# Mutations in a minibinder against a fungal ribosomal protein/NADH dehydrogenase domain-containing protein

The binder covers a surface where a helix of the target lies beside its strands, combining a hydrophobic patch with scattered charges. The target is a ribosomal protein/NADH dehydrogenase domain-containing protein from Sordariomyceta, and the binder is a helical chain of 66 residues. All complexes described here are models, and every binding outcome is a prediction drawn from them, not a measurement.

Target sequence: MSGKYAFTKALKEVRFLFCQTGEHSAATRSFVARAYPTMKKNNPQTPILLREAAGTLPKVYARYEFGVEKSQSLEGLSDKQIEDTVTTLVKNGA

Starting binder: SRLLPYYDKAWKVLLSGKSKKEVREAAALMRRNFKKIFKKLGISERESREFFEWLRAFKNLMLERQ

Here is the predicted structure of the unmutated complex.
Amino acid sequence: MSGKYAFTKALKEVRFLFCQTGEHSAATRSFVARAYPTMKKNNPQTPILLREAAGTLPKVYARYEFGVEKSQSLEGLSDKQIEDTVTTLVKNGA
Amino acid sequence: SRLLPYYDKAWKVLLSGKSKKEVREAAALMRRNFKKIFKKLGISERESREFFEWLRAFKNLMLERQ
């Protein structure tokens, strides 16, 4: 029924941290650029926050109901590996 | 969400930019125009902030590709 990146109902917020220019964040920037439109279109009520900071290593946070929060480093991952990691967090809840 | 058409418009416009100047000008124009529209529509400050933070980040991604 839902398209790509259908978020679990338990998911309340997703946050991406990355460096605007650093090579260590290049794959994360690429993923966000291509995937954000679809994620927002398919999950219009779920906040998807982008936080850019100089020198920060790339990371994704997922906040769920009942105060549960999970995070995963995206450093060193390819665009595809980042997609798989994010998909697990947003669809499966951990 | 009432903002989906504006997300659609913004990424199409910024993806089509062919120079840093075009990308900067397009982003600035959309920020000004969409701020006025979102106010008229009664879009919450939180939802507006989410949109404009994304717009800034996406513009910066497009500038880097130039």

The binder's first helix initially rests on target Tyr36, Pro37, Lys40 and Lys41, while its third spans the target's helix and strands. Each trial is compared with the working design, the best so far. Mutations always refer to the binder.

(1) Leu61Thr, Met62Ser and Glu64Gln alter the end of the third helix. Leu61 rests on target Ala33, Glu64 pairs with target Arg29, and Met62 has no stable partner. The variant underperforms in silico, with no reliable pose. Lost hydrophobic contact and lost charge are both plausible causes.

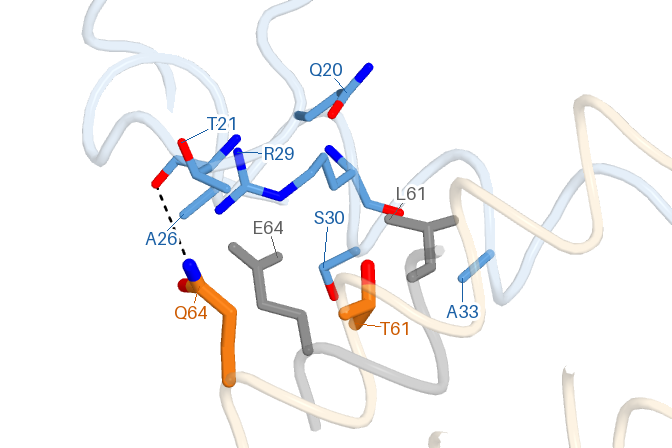
Leu61Thr and Glu64Gln near target Arg29 and Ala33, with old side chains gray, new ones orange and target residues blue. Here and below, any dashes link polar atoms that lie close in one sampled model; the text goes by what most predictions agree on, which may be fewer bonds.

(2) Asp8Asn removes a negative charge from a first-helix residue with no lasting target contact. The modelled interaction gets much stronger, and this becomes the working design. Asn8 also has no partner. Binder Trp54 gains contact with target Ala33 and binder Glu50 leaves target Pro47, but these shifts do not clearly explain the gain.

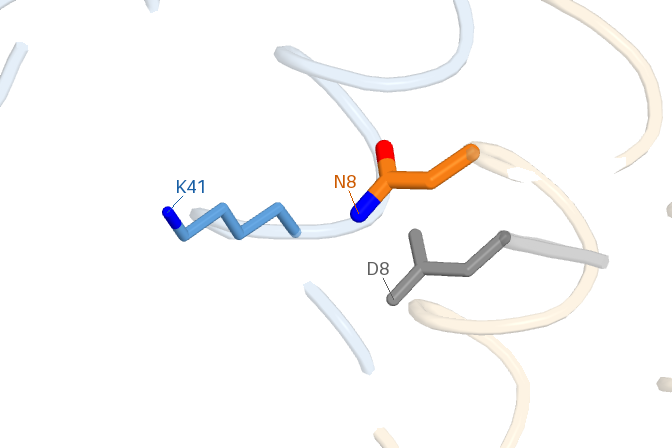
Asp8Asn with target Lys41.

(3) Tyr7Arg, Ala57Leu and Arg65Asn are combined. Tyr7 lies against target Tyr36, Pro37 and Lys40; Ala57 grazes target Ala33, Leu50 and Glu52; and Arg65 brushes target Ser30. The set is predicted to be highly damaging, and no dependable pose emerges. Exchanging an aromatic ring for a positive charge beside target Lys40 may contribute, as may crowding at position 57.

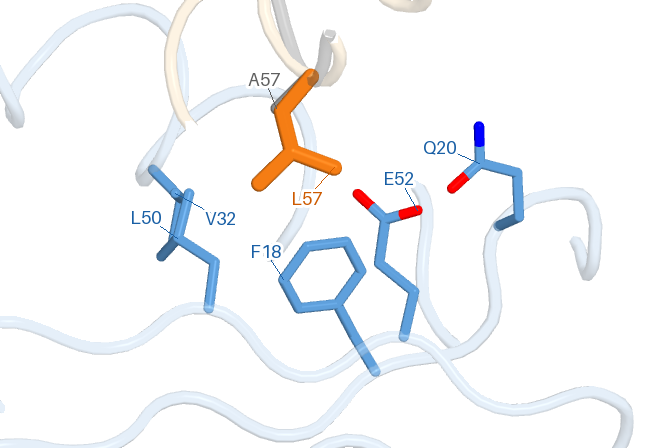
Ala57Leu, overlaid on the earlier pose, near target Phe18, Val32 and Leu50.

(4) Trp54Arg replaces a third-helix ring that contacts target Ala33, Tyr36 and Pro37 and hydrogen-bonds to the Ala33 backbone. The variant underperforms badly in silico and cannot be placed with confidence. This largely nonpolar patch probably offers little compensation for burying a charge.

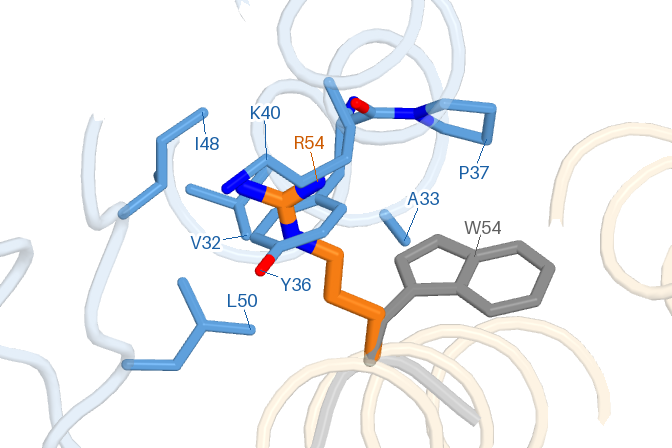
Trp54Arg, overlaid on the earlier pose, near target Ala33, Tyr36 and Pro37.

(5) Arg56Gln neutralizes the third-helix residue that forms a salt bridge with target Glu52. The modelled interaction gets far weaker, leaving the pose uncertain. Glutamine can hydrogen-bond but cannot complement the charge, which suggests that the ion pair matters.

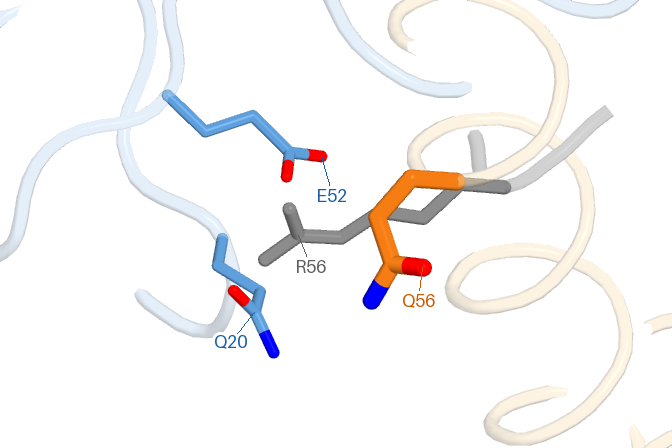
Arg56Gln with target Gln20 and Glu52.

(6) Glu50Gln, Glu53Lys and Ala57Phe change residues facing the target's strands. Glu50 pairs with target Lys40 and hydrogen-bonds to the backbone of target Ile48, Glu53 pairs with target Arg51, and Ala57 lightly touches target Ala33, Leu50 and Glu52. Together they are predicted to be severely damaging. No credible pose remains, perhaps because the acidic partners are removed just as a bulky ring is added.

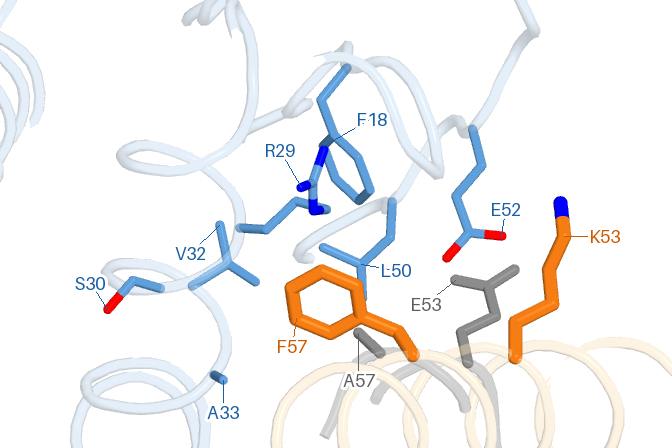
Ala57Phe and Glu53Lys near target Phe18, Leu50 and Glu52.

(7) Arg56His again replaces the partner of target Glu52. In silico, it underperforms by a wide margin. His56 only skims target Gln20 and Glu52. Shorter and mostly uncharged, histidine appears, like glutamine, unable to replace the salt bridge.

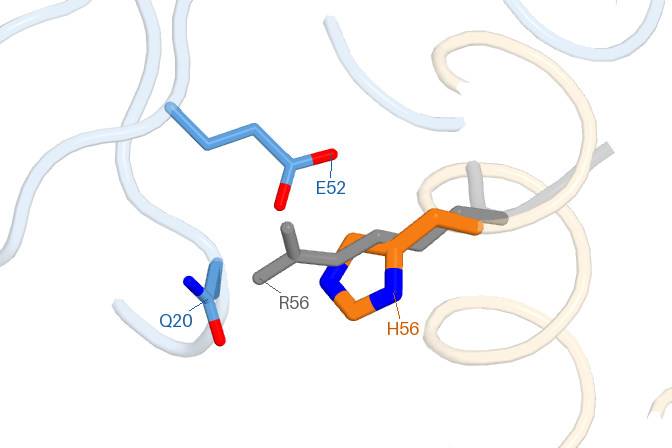
Arg56His with target Gln20 and Glu52.

(8) Met30Leu and Lys40Glu change second-helix residues with no stable target contact, while Trp54Phe shrinks the ring against target Ala33, Tyr36 and Pro37. The combination is predicted to be strongly advantageous, and all three mutations enter the working design. Phe54 contacts target Tyr36 without the former hydrogen bond, and Leu30 and Glu40 stay off the interface. Binder Ser1 and Leu4 reach target Pro44, and Leu4 moves from target Lys41 to Lys40. The smaller ring may seat the helices better, but no mutation can be credited individually.

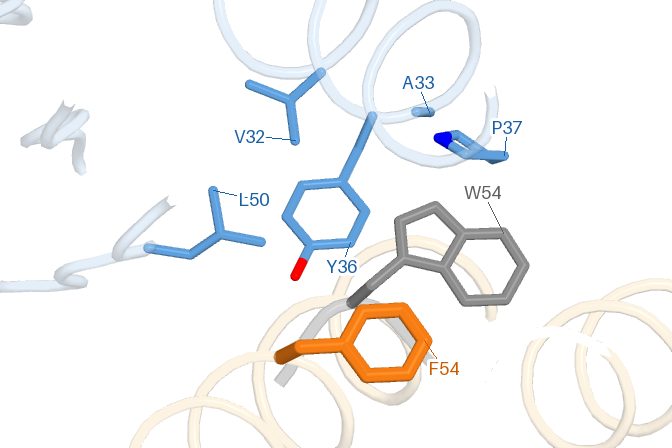
Trp54Phe near target Ala33, Tyr36, Pro37 and Leu50.

(9) Ala57Leu, Phe58Leu and Glu64Arg come next. Ala57 sits against target Leu50 and Glu52; Phe58 covers target Val32, Ala33, Tyr36, Pro37 and Leu50; and Glu64 pairs with target Arg29. The modelled interaction weakens sharply. Leu57 reaches target Phe18, Arg29 and Val32, but Leu58 only grazes target Ala33. Arg64 bonds with target Glu23 and the Thr21 backbone, yet lies near the like charge of target Arg29. The new contacts apparently fail to offset that repulsion and the lost aromatic coverage.

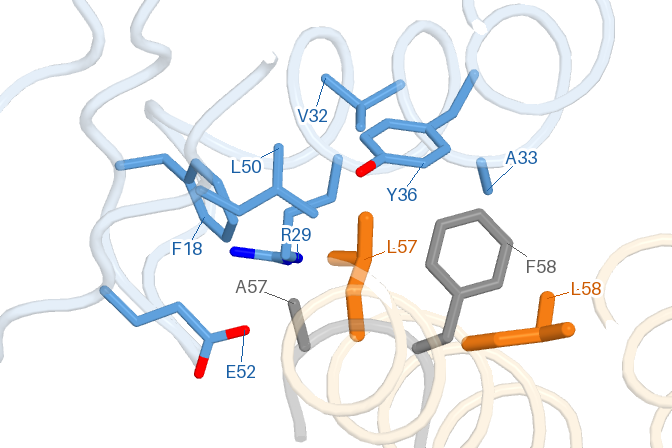
Ala57Leu and Phe58Leu near target Phe18, Val32, Ala33 and Leu50.

(10) Asn33Asp adds a negative charge to the second helix, at a position without steady target contact. The variant outperforms the working design in silico and replaces it. Asp33 has no partner either. Binder Leu4, Trp11 and Leu61 gain contacts with target Lys41, Lys40 and Val32, respectively, while binder Phe58 loses target Val32 and Leu50. Any benefit seems indirect, and the contacts do not establish its cause.

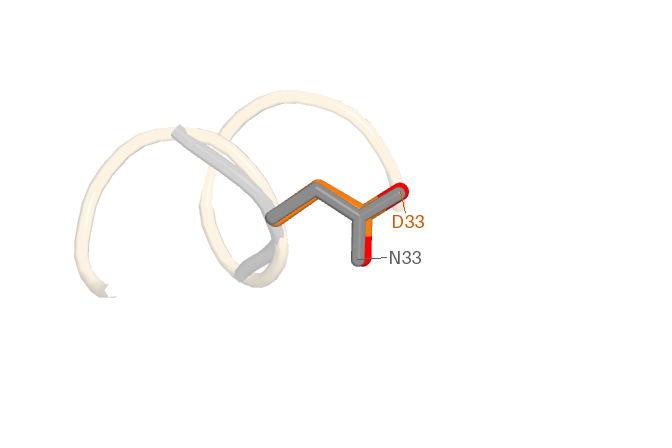
Asn33Asp, with no target residue near enough to be drawn.

(11) Tyr7Gln, Arg56Tyr and Ala57Arg replace, in order, the ring on target Tyr36 and Lys40, the partner of target Glu52, and the methyl group against target Leu50 and Glu52. The predicted damage is large, and the model finds no convincing pose. Losing Arg56 could suffice, given the earlier single mutations.

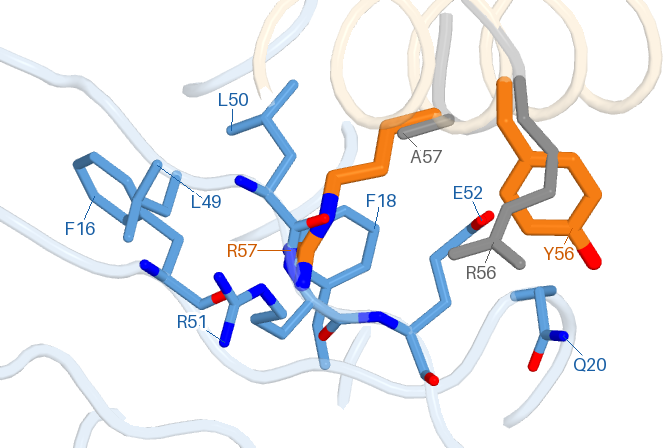
Ala57Arg and Arg56Tyr, overlaid on the earlier pose, near target Phe18, Leu50 and Glu52.

(12) Glu53Met, Phe54Lys and Leu61Tyr span the third helix. Glu53 pairs with target Arg51, Phe54 contacts target Tyr36 and Leu50, and Leu61 rests on target Arg29, Val32 and Ala33. The variant underperforms heavily in silico, without a trustworthy pose. Lysine at position 54 probably shares arginine's difficulty, although the other mutations may contribute.

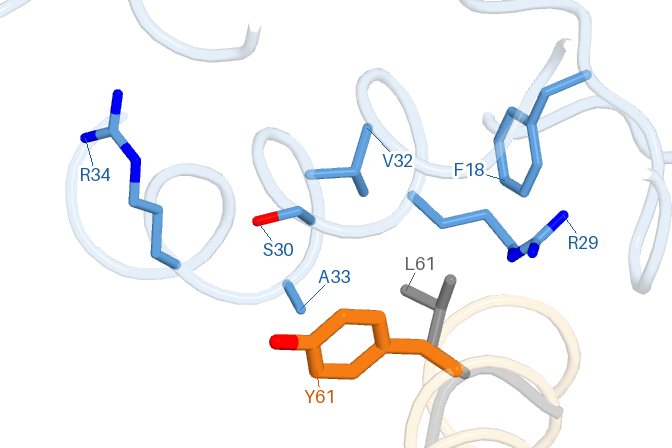
Leu61Tyr, overlaid on the earlier pose, near target Arg29, Val32 and Ala33.

(13) Ser1Asn changes a terminal residue that brushes target Pro44 and Gln45. Alongside it, Phe54Val and Leu61Ala shorten the side chains on target Tyr36 and Leu50 and on target Arg29, Val32 and Ala33, respectively. The modelled interaction becomes much weaker and its geometry uncertain. The smaller residues likely leave the hydrophobic surface underfilled.

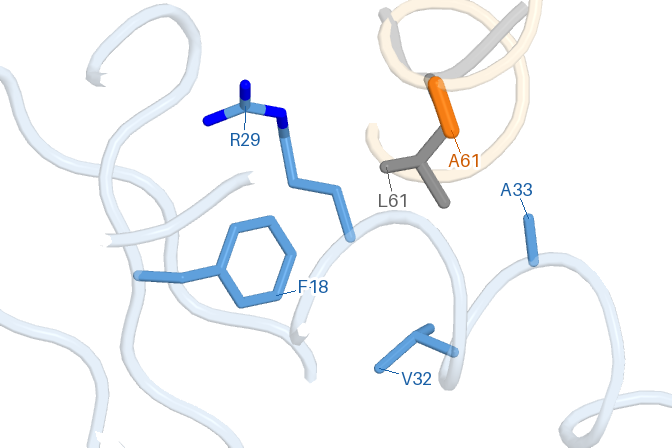
Leu61Ala near target Phe18, Arg29, Val32 and Ala33.

(14) Glu53Asn removes the salt bridge with target Arg51. The mutation is predicted to be tolerated, with essentially no change, and is not carried forward. Asn53 hydrogen-bonds to the backbone of target Leu50, a contact that may compensate for the missing ion pair.

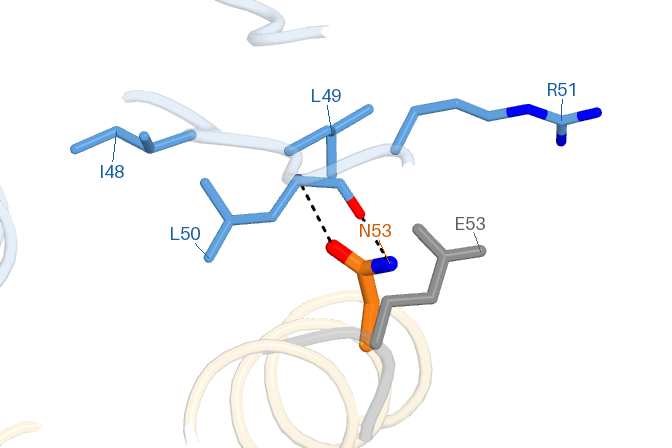
Glu53Asn near target Leu49, Leu50 and Arg51.

(15) Trp11Gln, Phe54Leu and Arg56Trp affect both contacting helices. Trp11 covers target Tyr36, Pro37, Lys40 and Lys41, Phe54 meets target Tyr36 and Leu50, and Arg56 pairs with target Glu52. In silico the variant falls far behind and has no reliable placement. The lost aromatic contacts and the lost salt bridge could each be responsible.

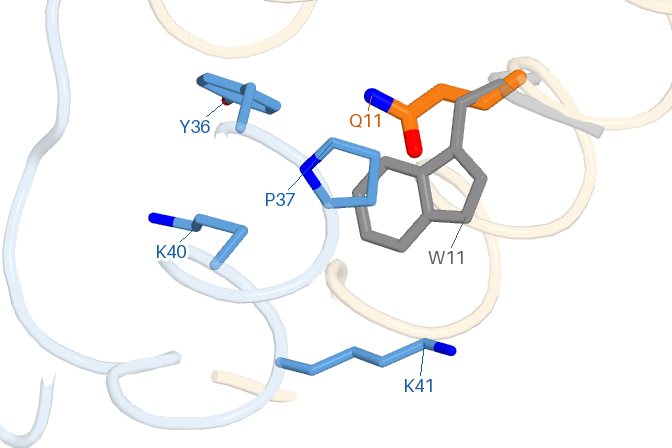
Trp11Gln, overlaid on the earlier pose, near target Tyr36, Pro37, Lys40 and Lys41.

(16) Leu15Tyr, Asp33Asn and Ser48Lys alter one residue in each helix, none in steady contact with the target. The set is predicted to be very damaging. Tyr15 hydrogen-bonds to the backbone of target Ala33, but binder Phe54 loses target Leu50 and binder Arg49 approaches the like-charged target Arg51. Asn33 and Lys48 have no partners. Undoing the mutation from trial 10 may explain part of the decline.

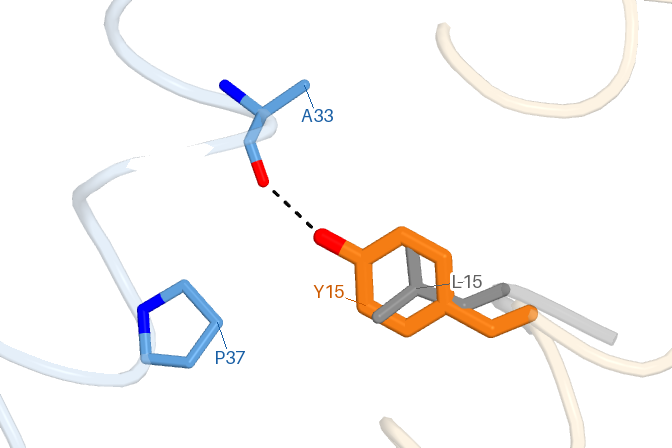
Leu15Tyr with target Ala33 and Pro37.

(17) Ser1Gln, Glu50Tyr and Phe54Met are introduced together. Ser1 skims target Pro44 and Gln45; Glu50 engages target Lys40, Pro47, Leu49 and the Ile48 backbone; and Phe54 contacts target Tyr36 and Leu50. The modelled interaction weakens greatly. The binder shifts, placing Tyr50 on target Leu49 and Arg51 and Met54 on target Leu49, with Gln1 free. Losing the polar bonds and the ring against target Tyr36 may release the original arrangement.

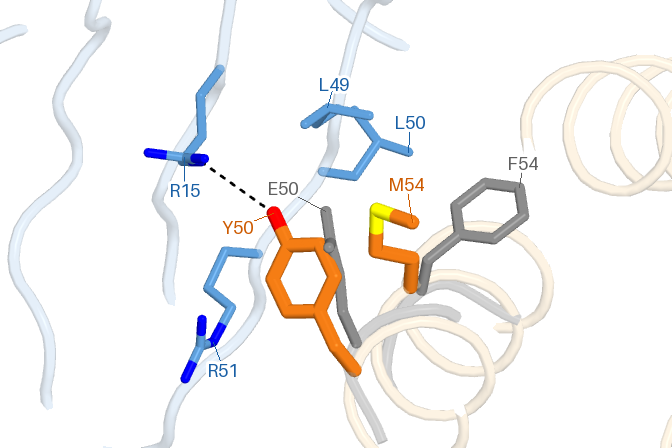
Glu50Tyr and Phe54Met near target Leu49, Leu50 and Arg51, with the old binder overlaid on the new pose.

(18) Glu50Lys, Glu53Phe and Phe58Lys replace the acidic partners of target Lys40 and Arg51 and the ring on target Ala33 and Pro37. The variant underperforms markedly in silico, and its pose is unresolved. The lysines plausibly bring repulsion near target Lys40 and charge onto a nonpolar patch.

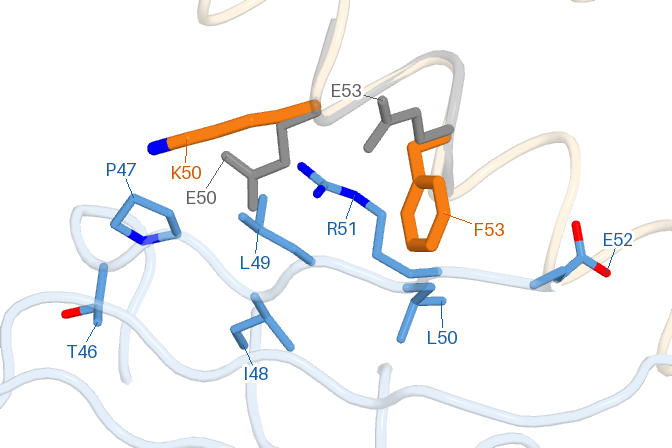
Glu50Lys and Glu53Phe, overlaid on the earlier pose, near target Ile48, Leu49 and Arg51.

(19) Glu50Arg reverses the charge that pairs with target Lys40, at a residue also touching target Pro47, Leu49 and the Ile48 backbone. The reversal is predicted to be strongly damaging. Arg50 forms a salt bridge with target Glu13 but keeps none of those contacts, suggesting that the new pair cannot replace glutamate's combined anchoring.

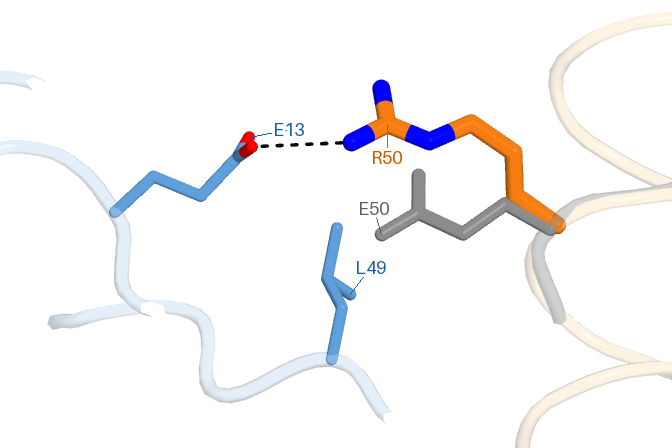
Glu50Arg near target Glu13 and Leu49, with the old binder overlaid on the new pose.

The best design is that of trial 10, carrying Asp8Asn, Met30Leu, Asn33Asp, Lys40Glu and Trp54Phe. It far outperforms the starting binder in silico, and its interface is modelled with confidence.

Final binder: SRLLPYYNKAWKVLLSGKSKKEVREAAALLRRDFKKIFKELGISERESREFFEFLRAFKNLMLERQ

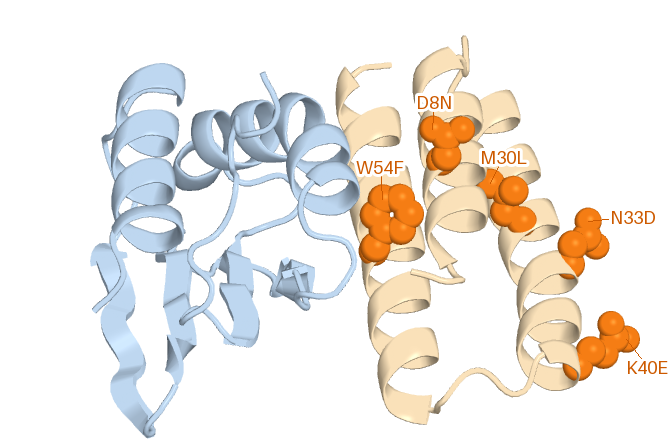
The final complex, with the target pale blue, the binder pale orange and side chains that differ from the start as orange spheres.

The predictions favor hydrophobic coverage of the target's helix, flanked by matched charges. Binder Leu4, Tyr7 and Trp11 cover the stretch from target Tyr36 to Lys41, while Phe54, Phe58 and Leu61 cover target Tyr36, Leu50, Pro37, Ala33 and Val32. Single mutations most clearly support an acid at binder position 50, facing target Lys40 and the Ile48 backbone, and arginine at 56, facing target Glu52. Position 53 accepts glutamate or asparagine. Evidence for an aromatic ring at 54 and 58, leucine at 61 and a small residue at 57 comes mostly from combined mutations and is less certain. The models disfavor positive charge at 50 or 54, loss of Arg56, and trimming the hydrophobic contacts to small or polar side chains.